# Nanobody substitutions against a streptococcal ketosteroid isomerase-related protein

The target is a ketosteroid isomerase-related protein from Streptococcus, possibly a single domain of it.

Target sequence: MGMIEMTVDYKELVAQSYQAMAEGRIADFKAYFADQLVWKEAEGFPYGGVYHGIDAVVDHVHSRLGSEWMDYQATPKAYFVSENQVVVHGQYSGTYKKTNKFFRADFAHFYRFDEAGKVVNFIQVVDSALVQAAMTL

Starting nanobody, numbered sequentially along the chain: QVQLVESGGGLVQAGGSLRLSCAASGSIGGRLIFGWYRQAPGKQRDFLAVILNEAYTKYADSVKGRFTISRDNAKNTAYLQMNSLKVEDTAVYYCAAGHLRRPDDVYWGQGTQVTVSS

This is the structural model for those sequences.
């Protein structure tokens, strides 16, 4: 009973990070990530690449999602936990401003935590064909 | 092995405040998660608060808003700031610590008495 609270709930940590970003609490969002974070955004995604540190991710990915898309959302649907790793199946949705086209695409996010309870590795996988279709007239 | 020593308990009037400390020592082989529990006479040990880092803290509903858990990583010490104390808060307060990937290896302090008088 009392010892359950002493077990770190990695699913809860990941879920709280999605909530922080959805609510625009950027400083809170950044606090979930280690200084030495490696974040791999899918190459077929418009902001694809490997980013080092959460500041680079926010500046080059989240900031551009906010400015170039209307109502962009990452909606988690299922969480799978193994030791210090979490995999999230979810769905992106949004409207690309330049085309005014809506899309909905499944994603998988892969999280690895370090010994301090911070995310040290992230990988995004997404159905890029659906994203690209929204960006094309 | 990790040893935990609680301090800061004592007698306080209702509405008052106390700050408990839990100093960890020994063979500390990584980041500790700290918890505070309490046990009143004739009752089970109740969860109060847990802290891993600045992004991971939890509180029992019964103390939310009145108690604050914090930590000093350089000193391997956790704190419990208790405000607006009630007679119902009278108990022996226990510090607990564990490692992130060894959830079954929980260390306990010997406890410190907190008595709240009306």
């Amino acid at each position: 009973m009392g010892m359950i609270e002493m077990t770190v709930d990695y699913k809860e940590l990941v879920a709280q990070s999605y909530q922080a970003m959805a609510e625009g609490r950027i400083a809170d969002f950044k606090a979930y990530f280690a200084d030495q974070l490696v974040w791999k955004e899918a190459e077929g995604f418009p902001y694809g690449g490997v980013y080092h540190g959460i500041d680079a991710v926010v500046d080059h990915v989240h900031s551009r999602l906010g400015s170039e898309w209307m109502d962009y959302q990452a909606t988690p649907k299922a969480y799978f936990v193994s030791e210090n790793q979490v995999v999230v199946h979810g769905q992106y949705s949004g409207t690309y401003k330049k085309t005014n086209k809506f899309f909905r695409a499944d994603f998988a996010h892969f999280y690895r935590f370090d010994e301090a309870g911070k995310v040290v590795n992230f990988i995004q996988v997404v159905d890029s064909a659906l994203v690209q279709a929204a960006m094309t007239l | 092995q990790v040893q935990l020593v609680e301090s800061g308990g004592g007698l306080v009037q209702a509405g008052g405040s106390l700050r408990l400390s839990c100093a960890a020592s020994g063979s500390i082989g990584g980041r500790l998660i700290f918890g505070w529990y309490r046990q009143a006479p004739g009752k089970q040990r109740d969860f109060l608060a847990v802290i891993l880092n600045e992004a991971y803290t939890k509180y029992a509903d019964s103390v939310k808003g009145r108690f604050t858990i914090s930590r000093d990583n350089a000193k391997n010490t956790a704190y419990l700031q208790m405000n607006s104390l009630k007679v119902e808060d009278t108990a022996v307060y226990y510090c607990a610590a564990g490692h992130l990937r060894r959830p079954d290896d929980v260390y306990w302090g010997q406890g410190t008495q907190v008595t709240v008088s009306s």

All structures and outcomes here come from computer prediction, and none has been checked by experiment.

## Mutant 1

Problem: The starting nanobody is the first working design. Its Gly35 in CDR1 grazes target Met6, and its Ala96 in CDR3 packs against the same residue. What do Gly35His and Ala96Thr do together?

Solution: The mutant is predicted to bind much worse and has no reliable pose. Both substitutions add bulk and polarity beside a hydrophobic side chain, which may crowd it, but their effects cannot be separated.

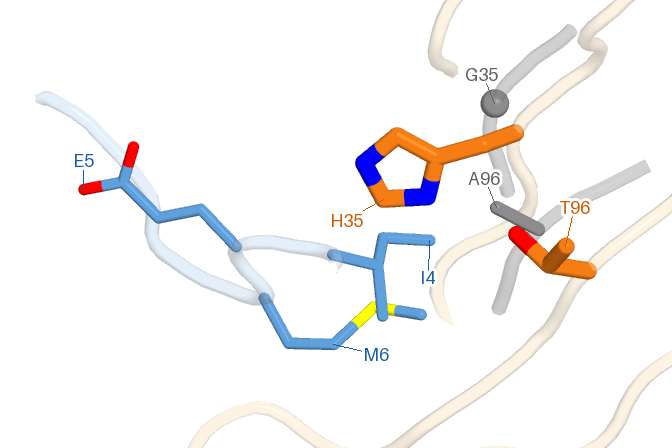
Gly35His and Ala96Thr near target Ile4, Glu5 and Met6, with old side chains gray, new ones orange and target residues blue. Here and below, any dashes link polar atoms that lie close in one sampled model; the description keeps to bonds found in a majority of the models.

## Mutant 2

Problem: Ala96Leu enlarges the binder's alanine against target Met6 while keeping it nonpolar. How does it fare?

Solution: It scores below the working design. Leu96 still packs on Met6, and the binder gains contacts elsewhere with target Glu115, Ala116 and Gly117. The contacts do not explain the loss, though leucine may be a tight fit.

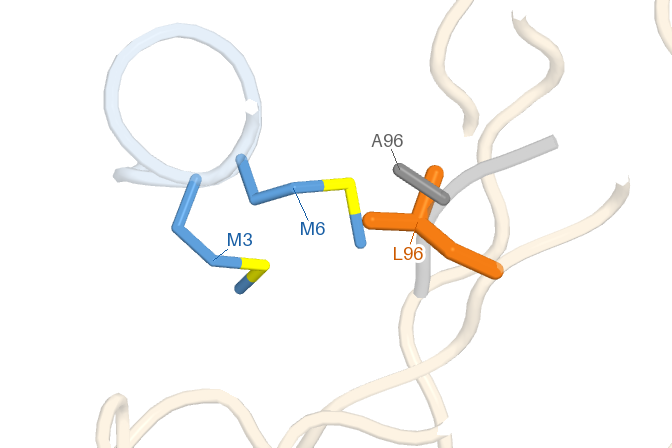
Ala96Leu beside target Met3 and Met6.

## Mutant 3

Problem: In CDR2, Leu52 rests on target Val8, and Ala55 on target Ala31 and Tyr32. What follows from Leu52Pro with Ala55Asp?

Solution: The pair is expected to hurt badly, and no dependable complex emerges. Proline may distort the loop, while aspartate brings a charge to a largely nonpolar patch. Either could be responsible.

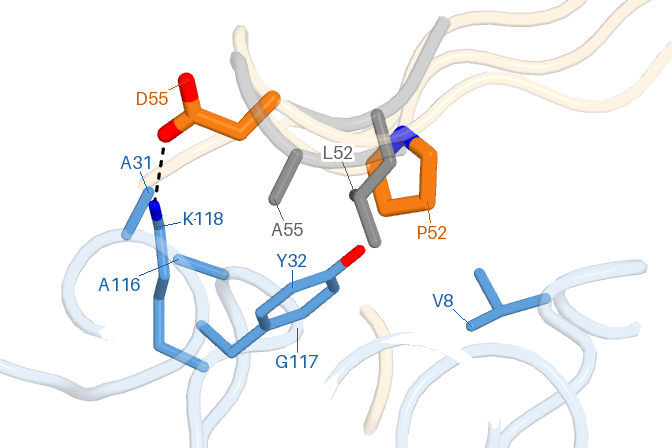
Leu52Pro and Ala55Asp with target Val8, Ala31, Tyr32 and Ala116 to Lys118.

## Mutant 4

Problem: Glu54 in CDR2 forms a salt bridge with target Lys118. What is the effect of Glu54Pro?

Solution: Predicted binding is worse. Pro54 makes no consistent contact with the target, and the salt bridge from binder Lys58 to target Glu12 also disappears. Losing these charge pairs probably accounts for the decline, perhaps along with a change in loop shape.

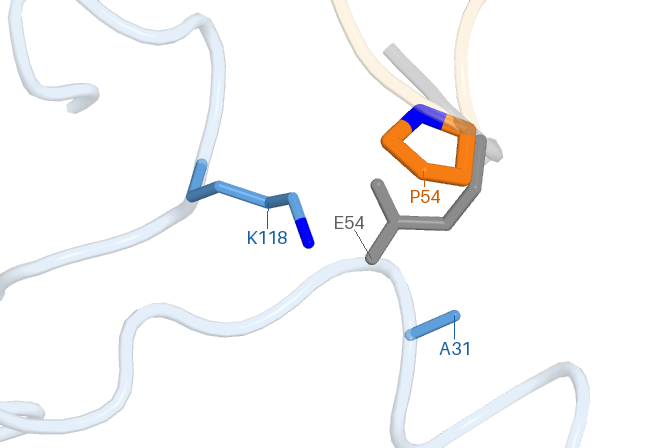
Glu54Pro near target Ala31 and Lys118.

## Mutant 5

Problem: Asn53 in CDR2 hydrogen-bonds to the backbone of target Ala116 and packs on Lys118. Leu100 in CDR3 lies against target Val8, Tyr10 and Glu115. How do Asn53Asp and Leu100Phe compare?

Solution: This mutant scores far below the working design, with no trustworthy placement. Aspartate lacks asparagine's side-chain hydrogen-bond donor, and phenylalanine may be too large for its site. Neither explanation is tested separately.

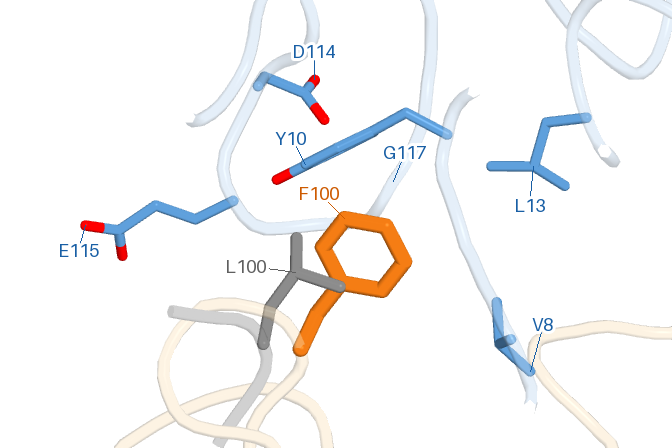
Leu100Phe among target Val8, Tyr10, Leu13 and Glu115.

## Mutant 6

Problem: Gly35Tyr and Ala55Trp put aromatic rings where the binder skims target Met6 and packs on target Ala31 and Tyr32. What is the result?

Solution: The mutant is predicted to bind much worse, and its position on the target is uncertain. One or both rings plausibly need more room than the original small residues leave.

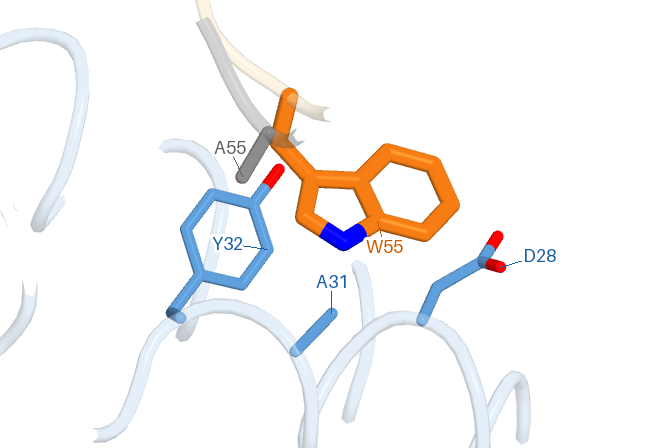
Ala55Trp beside target Asp28, Ala31 and Tyr32.

## Mutant 7

Problem: Leu100Pro replaces the CDR3 leucine that touches target Val8, Tyr10 and Glu115. Does it help or hurt?

Solution: It is expected to help greatly, and this mutant becomes the working design. Pro100 keeps only the Val8 contact. Binder Arg31 now packs on target Glu115 and binder Leu52 on target Ala116 and Gly117, while binder Ala55 leaves target Ala31.

The same new contacts appear with Ala96Leu, so they cannot by themselves explain the gain. Proline restricts the backbone and may hold CDR3 in a favorable shape.

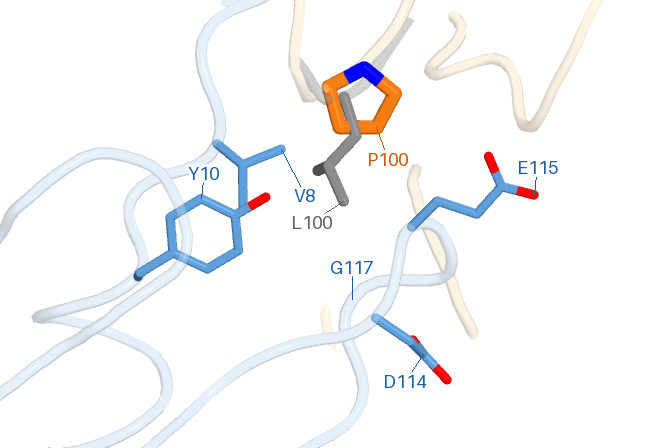
Leu100Pro with target Val8, Tyr10 and Glu115.

## Mutant 8

Problem: Arg31 in CDR1 packs on target Glu115 and Ala116 and makes a backbone hydrogen bond with Glu115. Binder Glu54 pairs with target Lys118. What happens with Arg31Tyr and Glu54Tyr?

Solution: The score falls far below the working design's, and the binder finds no convincing pose. Each substitution removes a charge that complements a nearby target residue. That is a plausible cause, though the share of each is unknown.

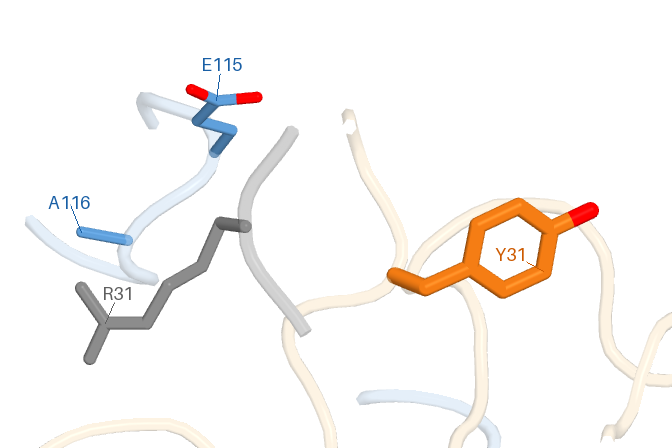
Arg31Tyr near target Glu115 and Ala116, with the mutant overlaid on the earlier design's pose.

## Mutant 9

Problem: Tyr56 in CDR2 packs on target Val8, Asp9 and Leu13 and hydrogen-bonds to the Asp9 backbone. Arg101 in CDR3 now rests on target Asn84. How do Tyr56Trp and Arg101Thr fare?

Solution: They are predicted to weaken binding greatly. Trp56 packs on target Thr7, Val8 and Leu13 without the hydrogen bond, and Thr101 touches target Tyr10. Binder Trp108 reaches target Met1, while binder Arg31 loses its packing on target Glu115. The missing tyrosine hydroxyl may matter, but Thr101 could also contribute.

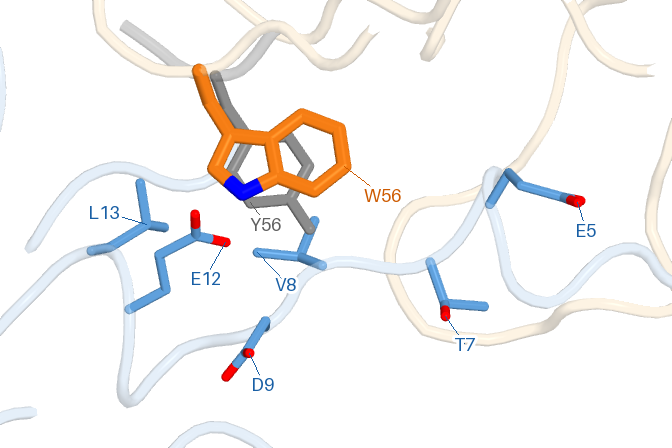
Tyr56Trp with target Thr7, Val8, Asp9 and Leu13.

## Mutant 10

Problem: Binder Gly35 hardly reaches target Met6, and binder Ala55 packs on target Tyr32. What do Gly35Ala and Ala55Val change?

Solution: The mutant is predicted to bind better, and both substitutions join Pro100 in the working design. Ala35 packs on Met6, and Val55 covers target Ala31 as well as Tyr32. Modest nonpolar additions seem to fill space without crowding it, although the credit cannot be divided between them.

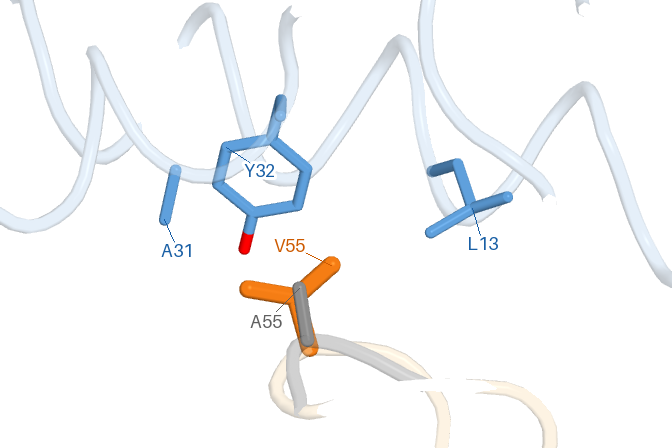
Ala55Val beside target Leu13, Ala31 and Tyr32.

## Mutant 11

Problem: Gly30 in CDR1 brushes target Glu115, while Leu52 in CDR2 spans target Val8, Ala116 and Gly117. What comes of Gly30Asn with Leu52Val?

Solution: The combination scores far below the working design. Asn30 packs on Glu115, but Val52 trades its predecessor's partners for target Leu13. Binder Val55 and Tyr56 pick up target Asp28, Glu12 and Gln16. Meanwhile, binder Asn53 loses its hydrogen bonds to the Ala116 and Gly117 backbone, and binder Arg31 stops packing on Glu115. CDR2 appears to slide off this target loop, possibly because valine is too short.

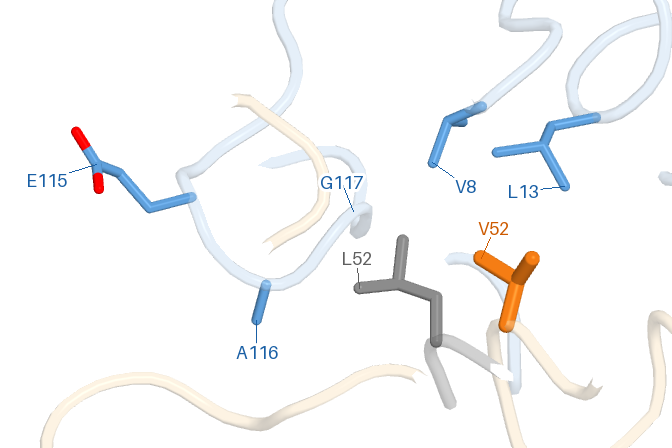
Leu52Val with target Val8, Leu13, Ala116 and Gly117.

## Mutant 12

Problem: Binder Ala35 packs on target Met6, and Pro103 in CDR3 lightly touches target Met3 and Thr7. What is predicted for Ala35Phe with Pro103Thr?

Solution: The pair is expected to hurt. Phe35 contacts target Ile4, Glu5 and Met6, while Thr103 skims Met6 and Thr7. Binder Tyr37, Val106 and Trp108 gain Ile4, but binder Ile33 loses Met6, and framework Tyr37 and Phe47 lose their hold on Glu5. The ring may displace the target's N-terminal segment, though Thr103 is not ruled out.

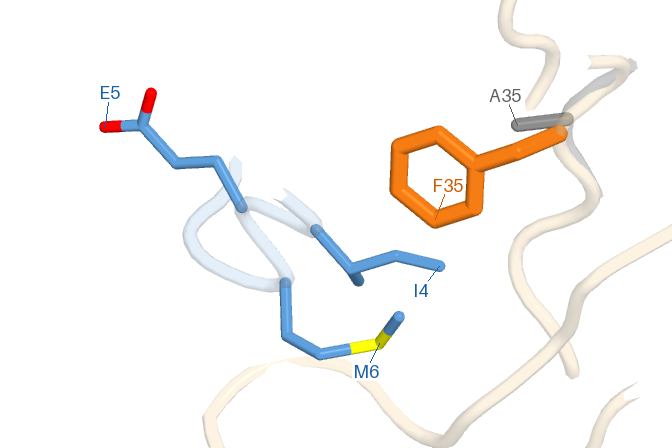
Ala35Phe beside target Ile4, Glu5 and Met6.

## Mutant 13

Problem: Leu52Trp and Val55Gln enlarge the CDR2 residues facing target Val8, Ala116 and Gly117, and target Ala31 and Tyr32, respectively. How does the mutant compare?

Solution: It is predicted to bind much worse. Both residues keep the old partners. Trp52 adds target Tyr10, Leu13 and a hydrogen bond to the Glu115 backbone, and Gln55 hydrogen-bonds to target Lys118. However, binder Arg31, Asn53 and Pro100 stop packing on Glu115, Lys118 and Val8, respectively. The larger side chains may gain contacts at their neighbors' expense.

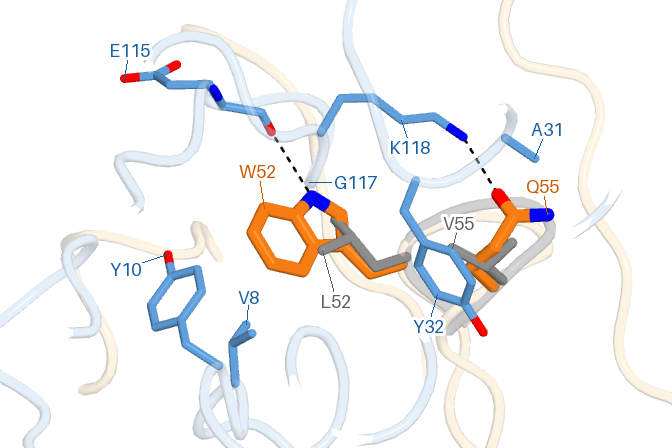
Leu52Trp and Val55Gln with target Val8, Tyr10, Ala31, Tyr32, Glu115 and Lys118.

## Mutant 14

Problem: Binder Arg101 packs on target Asn84. What does Arg101Phe do alone?

Solution: It scores far below the working design. Phe101 touches target Tyr10, Asn84, Phe113, Asp114 and Glu115, and binder Pro100 gains Glu115. Yet binder Arg31 loses its packing on Glu115, and binder Tyr37 its hydrogen bond to target Glu5. In this setting, seating the ring may pull other parts of the interface out of line.

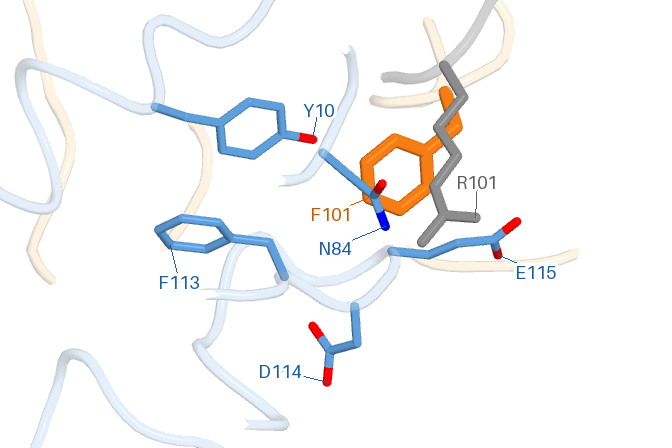
Arg101Phe among target Tyr10, Asn84, Phe113, Asp114 and Glu115.

## Mutant 15

Problem: In the working design, Ala96 only grazes target Met6, and Pro100 packs on target Val8. What follows from Ala96Leu with Pro100His?

Solution: Together they are expected to hurt greatly. Leu96 packs on Met6, and His100 keeps Val8 while hydrogen-bonding to target Tyr10 and the Glu115 backbone. The bond from binder Tyr37 to target Glu5 is lost. Both substitutions are suspect, since Leu96 scores lower in mutant 2 and histidine gives up proline's rigidity.

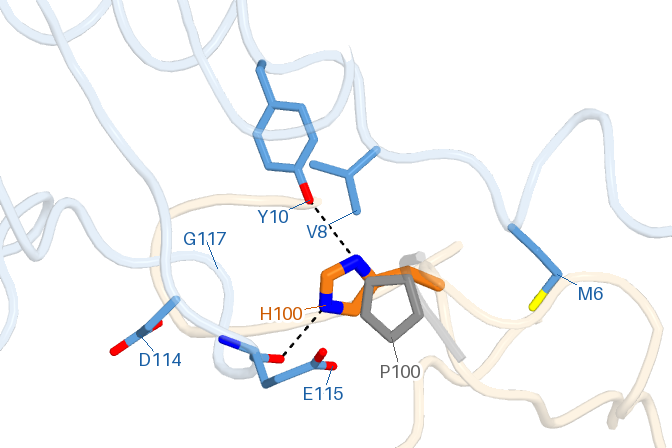
Pro100His with target Val8, Tyr10 and Glu115.

## Mutant 16

Problem: Gly98 in CDR3 makes glancing contact with target Met6, and binder Arg101 rests on target Asn84. What happens when Gly98Ser accompanies Arg101Phe?

Solution: The mutant is predicted to bind better and becomes the working design. Ser98 still just skims Met6. Phe101 packs on target Asn84, Asp114 and Glu115 without reaching Tyr10 or Phe113. Binder Pro100 loses target Val8, but the Arg31 packing and Tyr37 hydrogen bond lost in mutant 14 survive.

Only Ser98 distinguishes these two mutants, so it reverses the outcome when Phe101 is present, perhaps by limiting the loop's flexibility and repositioning the ring. Its effect alone is untested.

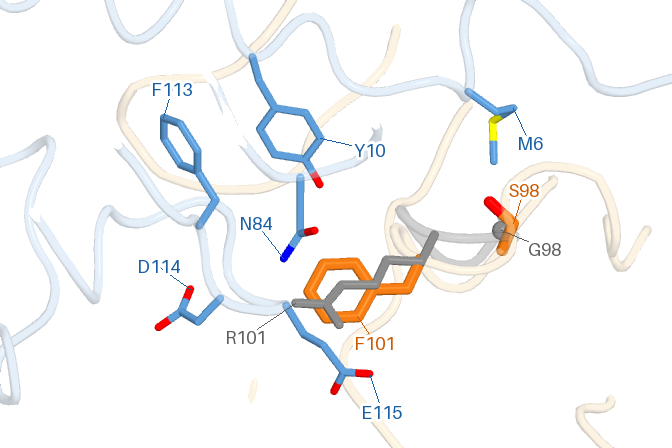
Gly98Ser and Arg101Phe with target Met6, Asn84, Asp114 and Glu115.

## What the predictions favor

The best design is mutant 16, carrying Gly35Ala, Ala55Val, Gly98Ser, Leu100Pro and Arg101Phe. It is predicted to bind much better than the starting nanobody, with a confidently modelled interface.

Final sequence: QVQLVESGGGLVQAGGSLRLSCAASGSIGGRLIFAWYRQAPGKQRDFLAVILNEVYTKYADSVKGRFTISRDNAKNTAYLQMNSLKVEDTAVYYCAASHPFRPDDVYWGQGTQVTVSS

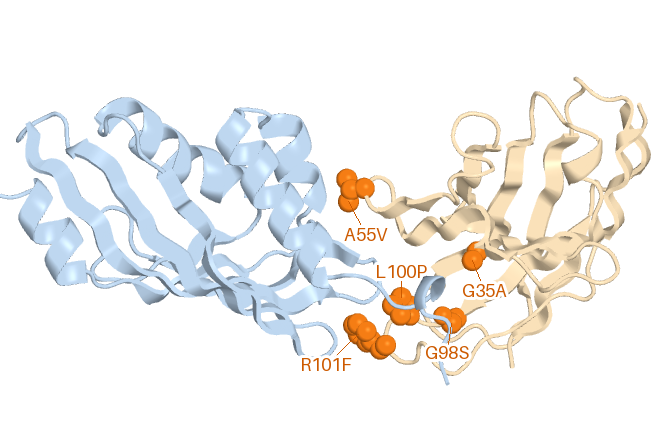
The final complex, with the target pale blue, the binder pale orange and side chains that differ from the start as orange spheres.

Around target Met6, the predictions favor binder Ile33 with small nonpolar residues at 35 and 96, leaving framework Tyr37 and Phe47 to hold target Glu5.

In CDR2, they favor a medium aliphatic residue, Leu52, across target Val8, Ala116 and Gly117, and compact Val55 against target Ala31 and Tyr32. Binder Asn53 and Tyr56 supply hydrogen bonds to the target backbone, while acidic Glu54 and basic Lys58 pair with target Lys118 and Glu12.

Near target Glu115, the preferred arrangement keeps binder Arg31, places rigid proline at 100 and admits aromatic Phe101 when Ser98 accompanies it.

The predictions argue against leucine at binder position 96 and proline at 54. Less certainly, because these come from paired substitutions, they discourage aromatic rings at 35, 52, 55 and 100, a shorter residue at 52 and polar residues at 55. Extra contacts are generally a poor trade when they cost the existing hold on target Glu5 or the loop around Glu115.